The target is a sigma-70 family RNA polymerase sigma factor from Actinomycetes, or possibly one domain of it.

Target sequence: MTASSSPPLALGADPLAAVFERHYAEVYRYLARRVPRAVAEDLASETFVQAAARPGGFDPERGSARAWVFGIATHLLSRHHRDEVRAYRAWARTGVDPVAAGDGAEQVDARVDAGRRASALPSALAAMADGDRDVLLLVALTYPEAAQALDIPVGTVRSRLHRARRDLRTALSTDDPKGED

Starting minibinder: MTPKEKIRNGENADELVDILLDIPDDSEDFIEDFGLALSLLMIWNRGEDITELSEEFFERYEAR

Predicted starting complex, target first:
Amino acid sequence: MTASSSPPLALGADPLAAVFERHYAEVYRYLARRVPRAVAEDLASETFVQAAARPGGFDPERGSARAWVFGIATHLLSRHHRDEVRAYRAWARTGVDPVAAGDGAEQVDARVDAGRRASALPSALAAMADGDRDVLLLVALTYPEAAQALDIPVGTVRSRLHRARRDLRTALSTDDPKGED
Amino acid sequence: MTPKEKIRNGENADELVDILLDIPDDSEDFIEDFGLALSLLMIWNRGEDITELSEEFFERYEAR
Repeated sequence: MTASSSPPLALGADPLAAVFERHYAEVYRYLARRVPRAVAEDLASETFVQAAARPGGFDPERGSARAWVFGIATHLLSRHHRDEVRAYRAWARTGVDPVAAGDGAEQVDARVDAGRRASALPSALAAMADGDRDVLLLVALTYPEAAQALDIPVGTVRSRLHRARRDLRTALSTDDPKGED
Repeated sequence: MTPKEKIRNGENADELVDILLDIPDDSEDFIEDFGLALSLLMIWNRGEDITELSEEFFERYEAR
């Protein structure tokens, strides 16, 4: 036993344990919107393993702990998922079929019409520029947090989000044939 | 019928689209409401269960 090895009272102030408890669920939910749940669980755990391995630990003077762990999660996601666009297109092609309804669902036509815009969301994401899609999918963060997580200027976050929302509005709205003079 | 009953029944996915598109950029709740609606729609498109997340969304929506 050495006296120099135990300020154990300082161990009660572990900032990484607080970051884990505060942010694990929202990091998991972010990952789950981009990959199936089992993959999201694995990547969420790896995010916090990598956060714990950082030399010197988290530095609160350099930015938000929330943005920092979302940045790690986004990096792991890009390494794991080599063709996100193809995944979105596969989801769009399967569509939403009311499997339990079978052939007897008389309201399927009305629901298909009402669900047409919602079913177009994966295709709209696939058609989006990569940077715009990244900002859109991180929208749960504030603009400064998203800028930190993506390592881009805050003004770039704002302009990409504006463009991504415009593109979503265009892709998810009913067709409007009145565009010609 | 309330918006959360409709979404829990899987009947109003396009109403989530309306919510997603109509949240103003300057709303105090924009970030969380937009993100939750987006998550709901992506999980719905995969055919996965939206019950837990829709309850979270509508608890926030009703508390506004």

All structures and outcomes here are computed, and none has been measured in an experiment.

What happens if the binder takes two substitutions at once, Leu21 to Asn and Phe34 to Ile? Leu21, in helix 1, rests against the target's Leu168 and Arg169, while Phe34, in helix 2, meets the target's Leu136, Val139 and Arg165. The result is a large predicted loss, and the starting design remains the incumbent, the best so far. The variant cannot be placed reliably on the target. Lost hydrophobic packing is a likely cause, though neither substitution can be blamed separately.

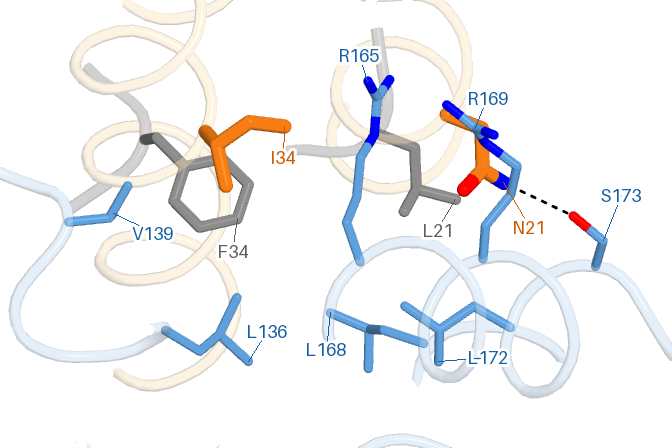
Leu21 to Asn and Phe34 to Ile, with old side chains gray, new ones orange, and target residues including Leu136, Val139, Leu168 and Arg169 blue. These views use one predicted model apiece and draw its polar contacts as dashes; some don't hold up in repeat predictions, and the text doesn't count them.

How about Glu52 to Val, at a position in the binder's helix 3 with no lasting target contact? Predicted affinity is essentially unchanged, so the incumbent stays. Valine does not engage the target either, which probably explains the indifference.

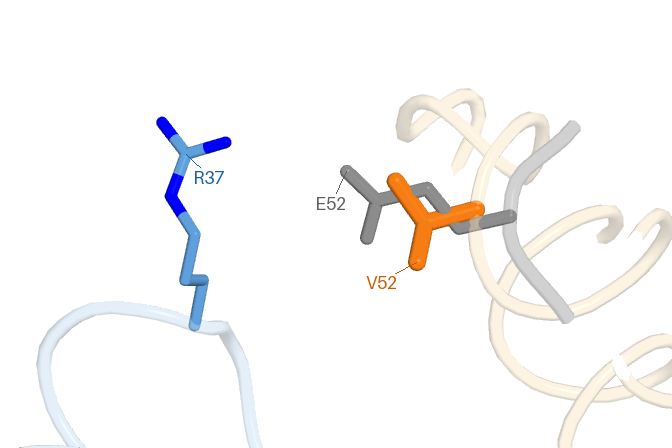
Glu52 to Val, shown with the target's Arg37.

Does it matter if the binder's Glu56, which forms a salt bridge from helix 3 to the target's Arg29, changes to Gln? The prediction hardly moves, and the substitution is dropped. The bridge disappears, while binder Ala13 gains a backbone hydrogen bond with target Ala114. Either the charge pair contributes little or the new bond offsets its loss.

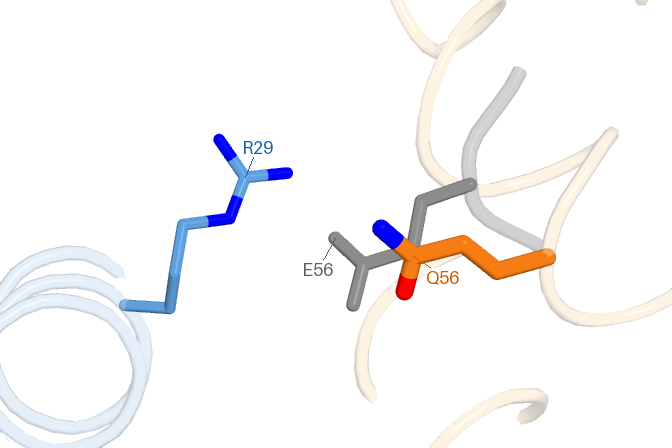
Glu56 to Gln, shown with the target's Arg29.

What comes of Phe30 to Trp, enlarging a helix 2 ring that lies against the target's Leu161 and Arg165? This round is a draw, and phenylalanine stays. Tryptophan meets the same partners, so its extra area seems to add little. Elsewhere, binder Met42 picks up target His81, and binder Arg46 loses its bond to the backbone of target Ala32.

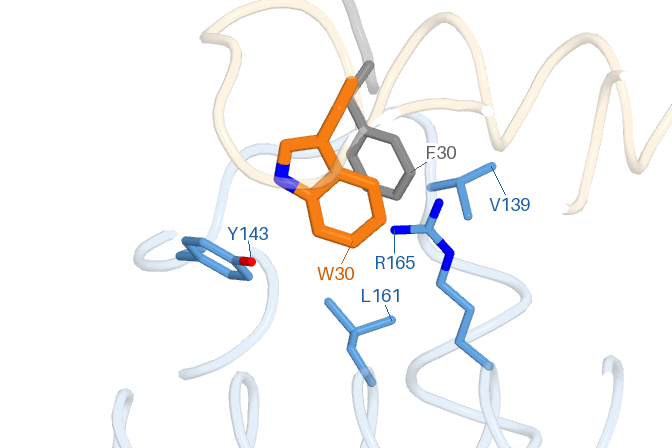
Phe30 to Trp, with the target's Val139, Tyr143, Leu161 and Arg165.

The binder's Asn45, late in helix 2, hydrogen-bonds to the backbone of target Ala118 and touches Pro122, so what does Asn45 to Phe do? Predicted affinity is lower, and the incumbent stands. The ring reaches the target's Gly95, Arg111, Ala118, Ser119 and Pro122 but cannot supply the hydrogen bond, and the neighboring binder residues Trp44 and Arg46 lose contacts. Broader packing apparently fails to repay a well-placed polar bond.

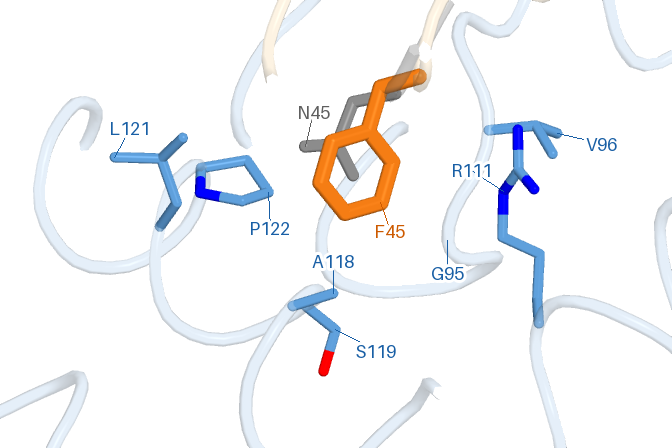
Asn45 to Phe, with target residues including Gly95, Arg111, Ala118 and Pro122.

Where does Ile31 to Gly lead, given that this helix 2 side chain sits against the target's Val139, Ala140 and Leu141? It brings a predicted gain, and the variant becomes the incumbent. Glycine only grazes Val139 and Ala140, so the contacts offer no direct explanation. Perhaps the branched isoleucine crowds this target loop, and removing it lets the helix settle.

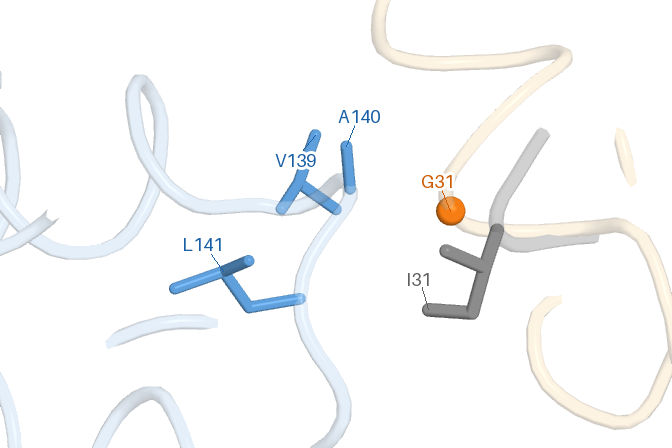
Ile31 to Gly, with the target's Val139, Ala140 and Leu141.

With Gly31 in place, what is the effect of Asp18 to Trp, where the binder's helix 1 forms a salt bridge to target Arg117? Predicted affinity holds level, and aspartate is retained. Tryptophan lies against Arg117 instead. Aromatic rings can pair well with arginine, so in this design one interaction may stand in for the other.

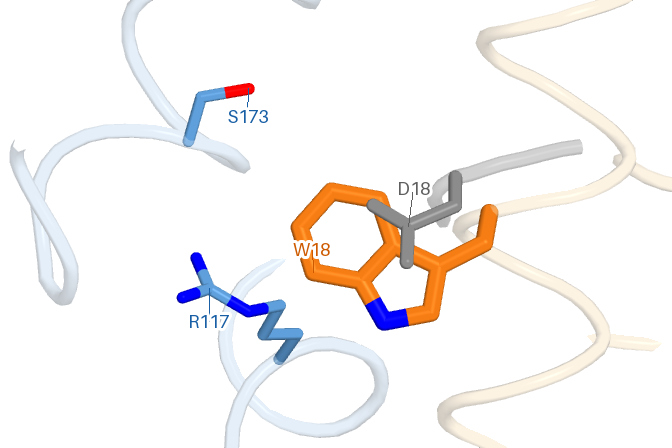
Asp18 to Trp, with the target's Arg117 and Ser173.

How does helix 2 respond to Leu36 to Phe together with Leu38 to Ile? Leu36 only brushes the target's Arg33, whereas Leu38 packs against the target's Leu121. The pair gives a predicted loss and is discarded. Phe36 now leans on Arg33, but Ile38 makes only faint contact with the target's Leu121 and Leu137. Branching closer to the backbone may spoil the fit at 38, although this round cannot separate the two effects.

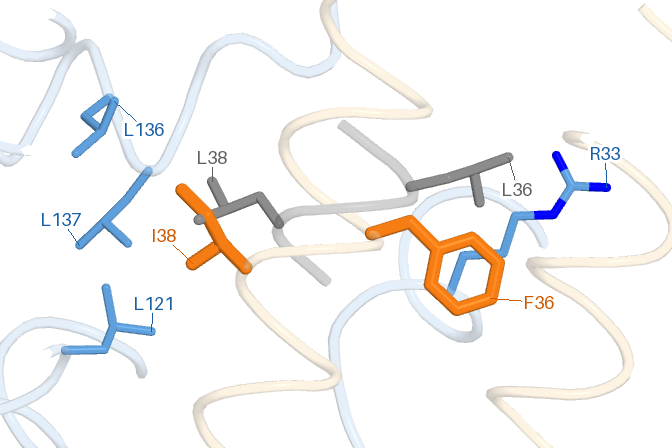
Leu36 to Phe and Leu38 to Ile, with the target's Arg33, Leu121, Leu136 and Leu137.

What about Gly35 to Asp, at a helix 2 position that scarcely reaches the target's Val139? Predicted affinity is higher, and Asp35 joins Gly31 in the incumbent. The aspartate forms salt bridges with the target's Arg33 and Arg34 and packs against Ala140, while the binder's Ser39 and Met42 gain contacts with that arginine pair. A negative charge beside two positive ones is the likely benefit.

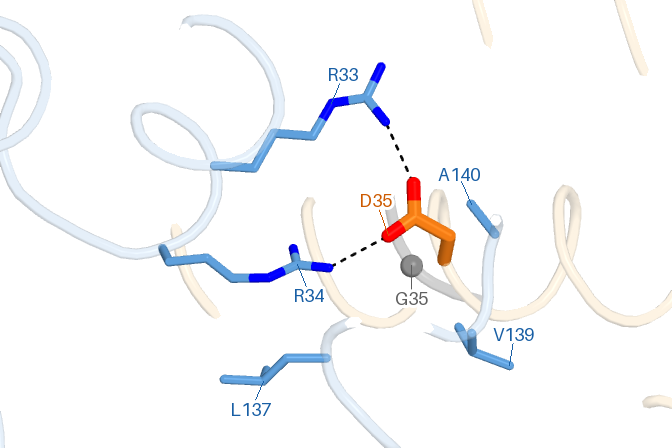
Gly35 to Asp, with target residues including Arg33, Arg34 and Ala140.

What should we expect from Asp14 to Tyr? This helix 1 residue lies along the target's Gly115 to Arg117 and hydrogen-bonds to the backbone of Arg116, Arg117 and Ala118. The answer is a predicted loss, so aspartate stays. Tyrosine touches only target Ala114, the hydrogen bonds vanish, and the binder's Leu41 and Trp44 lose packing. A carboxylate suits the free backbone NH groups at the start of a target helix, and a bulky phenol probably cannot cap them in the same way.

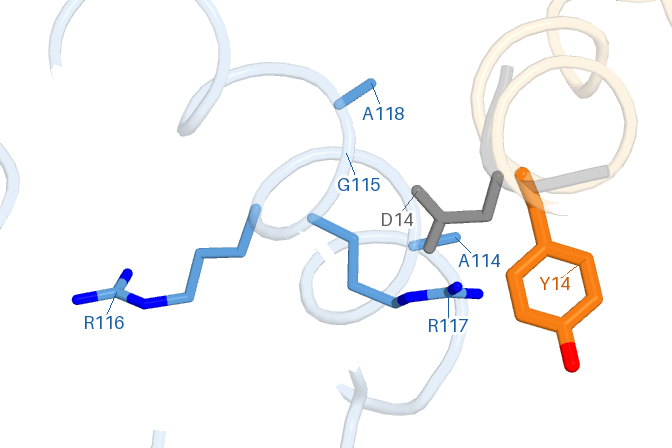
Asp14 to Tyr, with the target stretch from Ala114 to Ala118.

Is anything changed by Ile23 to Met, in a binder loop whose backbone hydrogen-bonds to target Arg165? There is no appreciable predicted difference, and the incumbent is kept. Methionine preserves the bond, and binder Leu21 adds a contact with target Leu172. Because position 23 works through its main chain, the side chain presumably matters little.

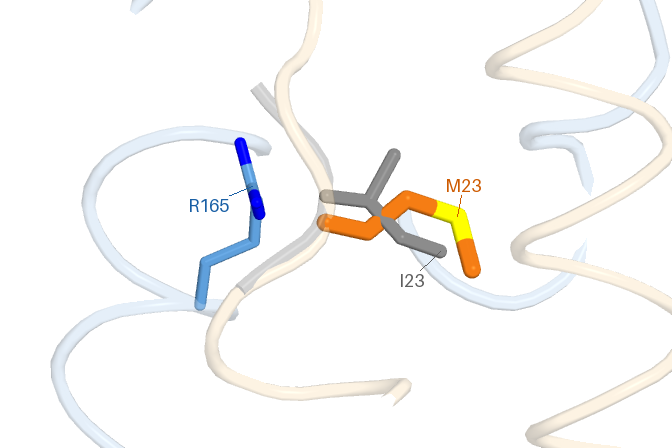
Ile23 to Met, shown with the target's Arg165.

In the incumbent, Arg46 of helix 2 hydrogen-bonds to the backbone of the target's Ala32, Arg33 and Arg34 and rests on Val35 and Pro36. How does Arg46 to Ser fare? Predicted affinity is lower, and the substitution is set aside. Serine keeps no stable hold on the target, probably being too short to reach. New packing by the binder's Ile43 and Glu48 on the same stretch does not appear to compensate.

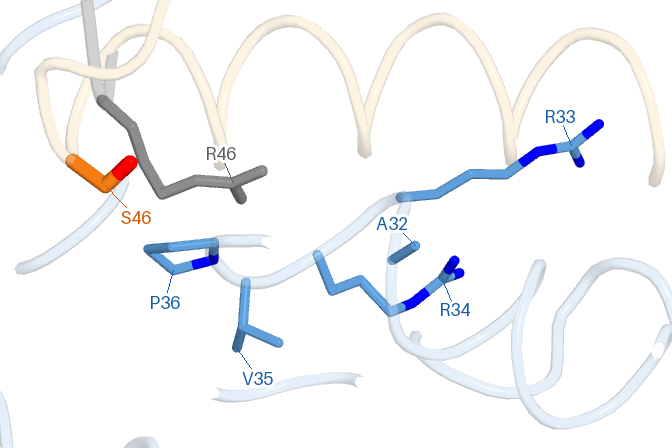
Arg46 to Ser, with the target stretch from Ala32 to Pro36.

What follows from combining Trp44 to Tyr with Glu62 to Arg? Trp44, in helix 2, contacts the target's Arg111, Ala114, Gly115 and Ala118, while Glu62, in helix 3, has no regular target partner. Together they yield a predicted gain, and both enter the incumbent. Tyr44 keeps Gly115 and Ala118, and Arg62 stays out of the interface. The binder's Gly10 and Asp14 gain hydrogen bonds to the backbone of target Gly115, and binder Ile7 reaches target Arg111.

Some contacts go too, including the salt bridges from binder Asp25 to target Arg165 and from binder Asp35 to target Arg34. The smaller ring may let helix 1 approach the target loop, but a contribution from the charge reversal at 62 cannot be excluded.

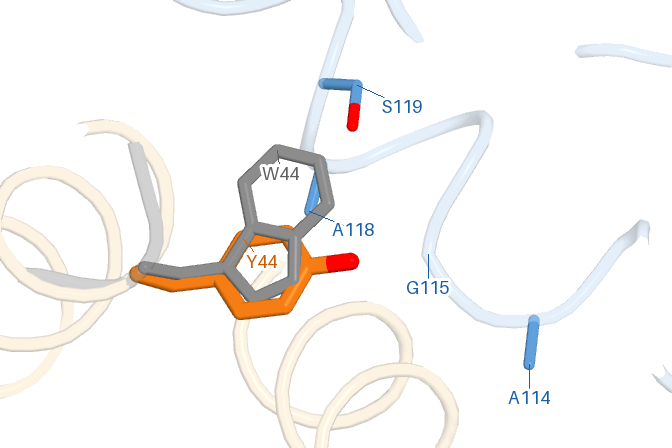
Trp44 to Tyr, with the old binder overlaid on the new pose beside the target's Ala114, Gly115, Ala118 and Ser119.

How does Asp18 to Trp play out in this incumbent, where the aspartate still pairs with target Arg117? This time there is a predicted loss, and Asp18 remains. Tryptophan again trades the salt bridge for packing on Arg117, so the local contacts do not explain the different outcome. Possibly this bridge counts for more now that others are gone.

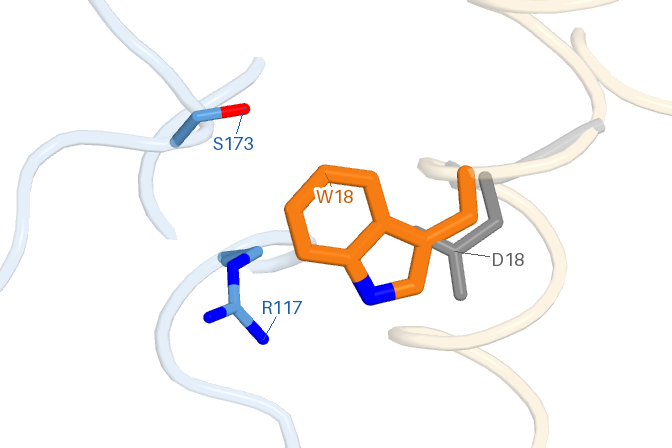
Asp18 to Trp in the updated binder, with the target's Arg117 and Ser173.

What do Leu21 to Val and Asn45 to Gln do together? Binder Leu21 packs against the target's Leu168 and Arg169 and bonds through its backbone to Arg165 and Arg169, while binder Asn45 holds the target's Ala118 and Pro122. Predicted affinity comes out lower, and neither is kept. Gln45 reproduces the asparagine's contacts, but Val21 loses Leu168 and the bond to Arg165. That points to the shorter valine as the cause, without isolating it.

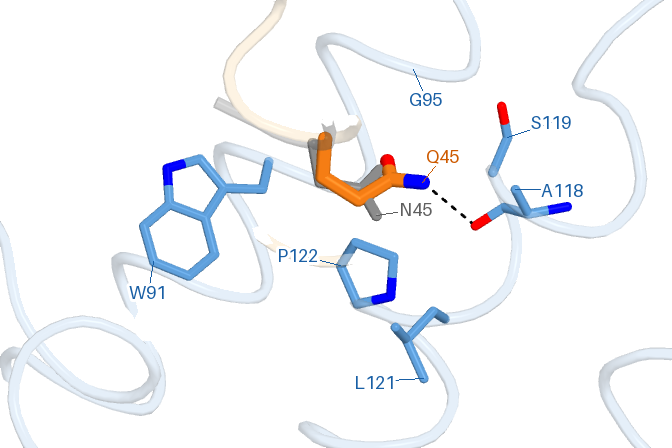
Asn45 to Gln, with target residues including Ala118 and Pro122.

And Asp14 to Glu, lengthening the binder acid that now bonds to the backbone of the target's Gly115, Arg117 and Ala118? Predicted affinity is about the same, leaving the incumbent in place. Glutamate bonds to the backbone of the target's Arg116, Arg117 and Ala118 and adds a salt bridge with Arg117, while other helix 1 contacts shift. Set beside the tyrosine result, this suggests that the carboxylate matters more than its exact reach.

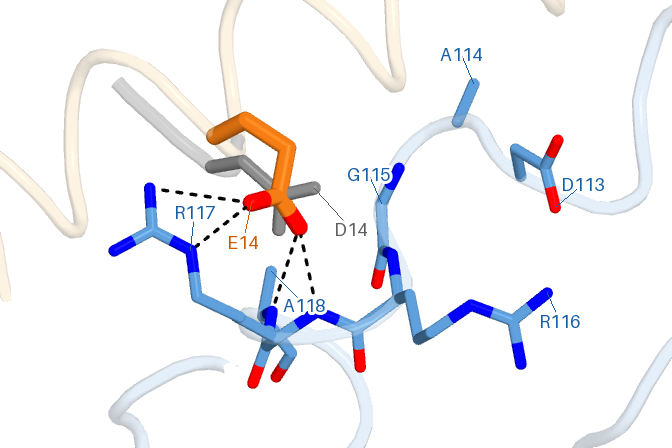
Asp14 to Glu, with the target stretch from Asp113 to Ala118.

What if Asp14 to Glu comes with Gly10 to Ala, at a helix 1 glycine that shares a backbone hydrogen bond with target Gly115? The combination produces a predicted loss and is not adopted. Glu14 bonds much as it does alone, but Ala10 loses touch with the target, and the binder's Leu20 and Leu21 lose their bonds to target Arg165. New contacts elsewhere, including some with target Arg29, seem not to compensate. Since Glu14 alone is neutral, alanine is the likely cause, at least in this pairing, perhaps because its methyl group obstructs the close approach of the backbones.

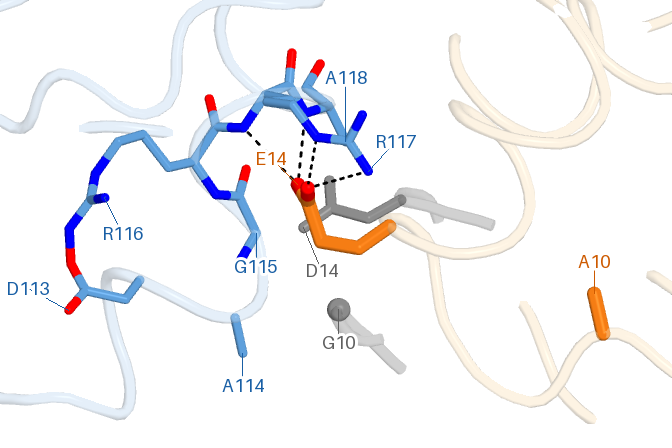
Gly10 to Ala and Asp14 to Glu, with the target stretch from Asp113 to Ala118.

The best design overall carries Ile31 to Gly, Gly35 to Asp, Trp44 to Tyr and Glu62 to Arg. Its predicted affinity is far higher than that of the starting design, and its interface is modelled with confidence.

Final sequence: MTPKEKIRNGENADELVDILLDIPDDSEDFGEDFDLALSLLMIYNRGEDITELSEEFFERYRAR

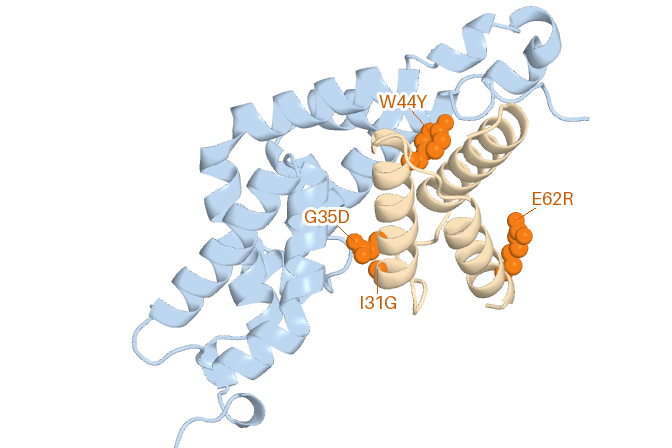
The whole final complex, with the target pale blue, the binder pale orange and the side chains that differ from the start as orange spheres.

So what does this target want from a binder? The predictions favor a hydrophobic face across helices 1 and 2. The binder's Val17 and Leu21 cover the target's Leu168, Arg169 and Leu172; its Phe30 and Phe34 meet the target's Leu136, Val139, Leu161 and Arg165; and its Leu38, Leu41 and Met42 reach the target's Trp91, Leu121, Leu125 and Leu137. Around that face, they favor a carboxylate at binder position 14 and an amide at 45 to bond with the target backbone, aspartates at 18 and 35 facing target Arg117 and Arg33, and arginine over serine at 46. Glycine is preferred at 31 and probably at 10, while Tyr44 has support only in company with Arg62.

The predictions argue against replacing the binder's polar anchors at 14, 18 and 45 with aromatic rings and, on the evidence of paired substitutions, against shortening or reshaping Leu21, Phe34 and Leu38. The substitutions tried at binder positions 23, 30, 52 and 56 make little predicted difference.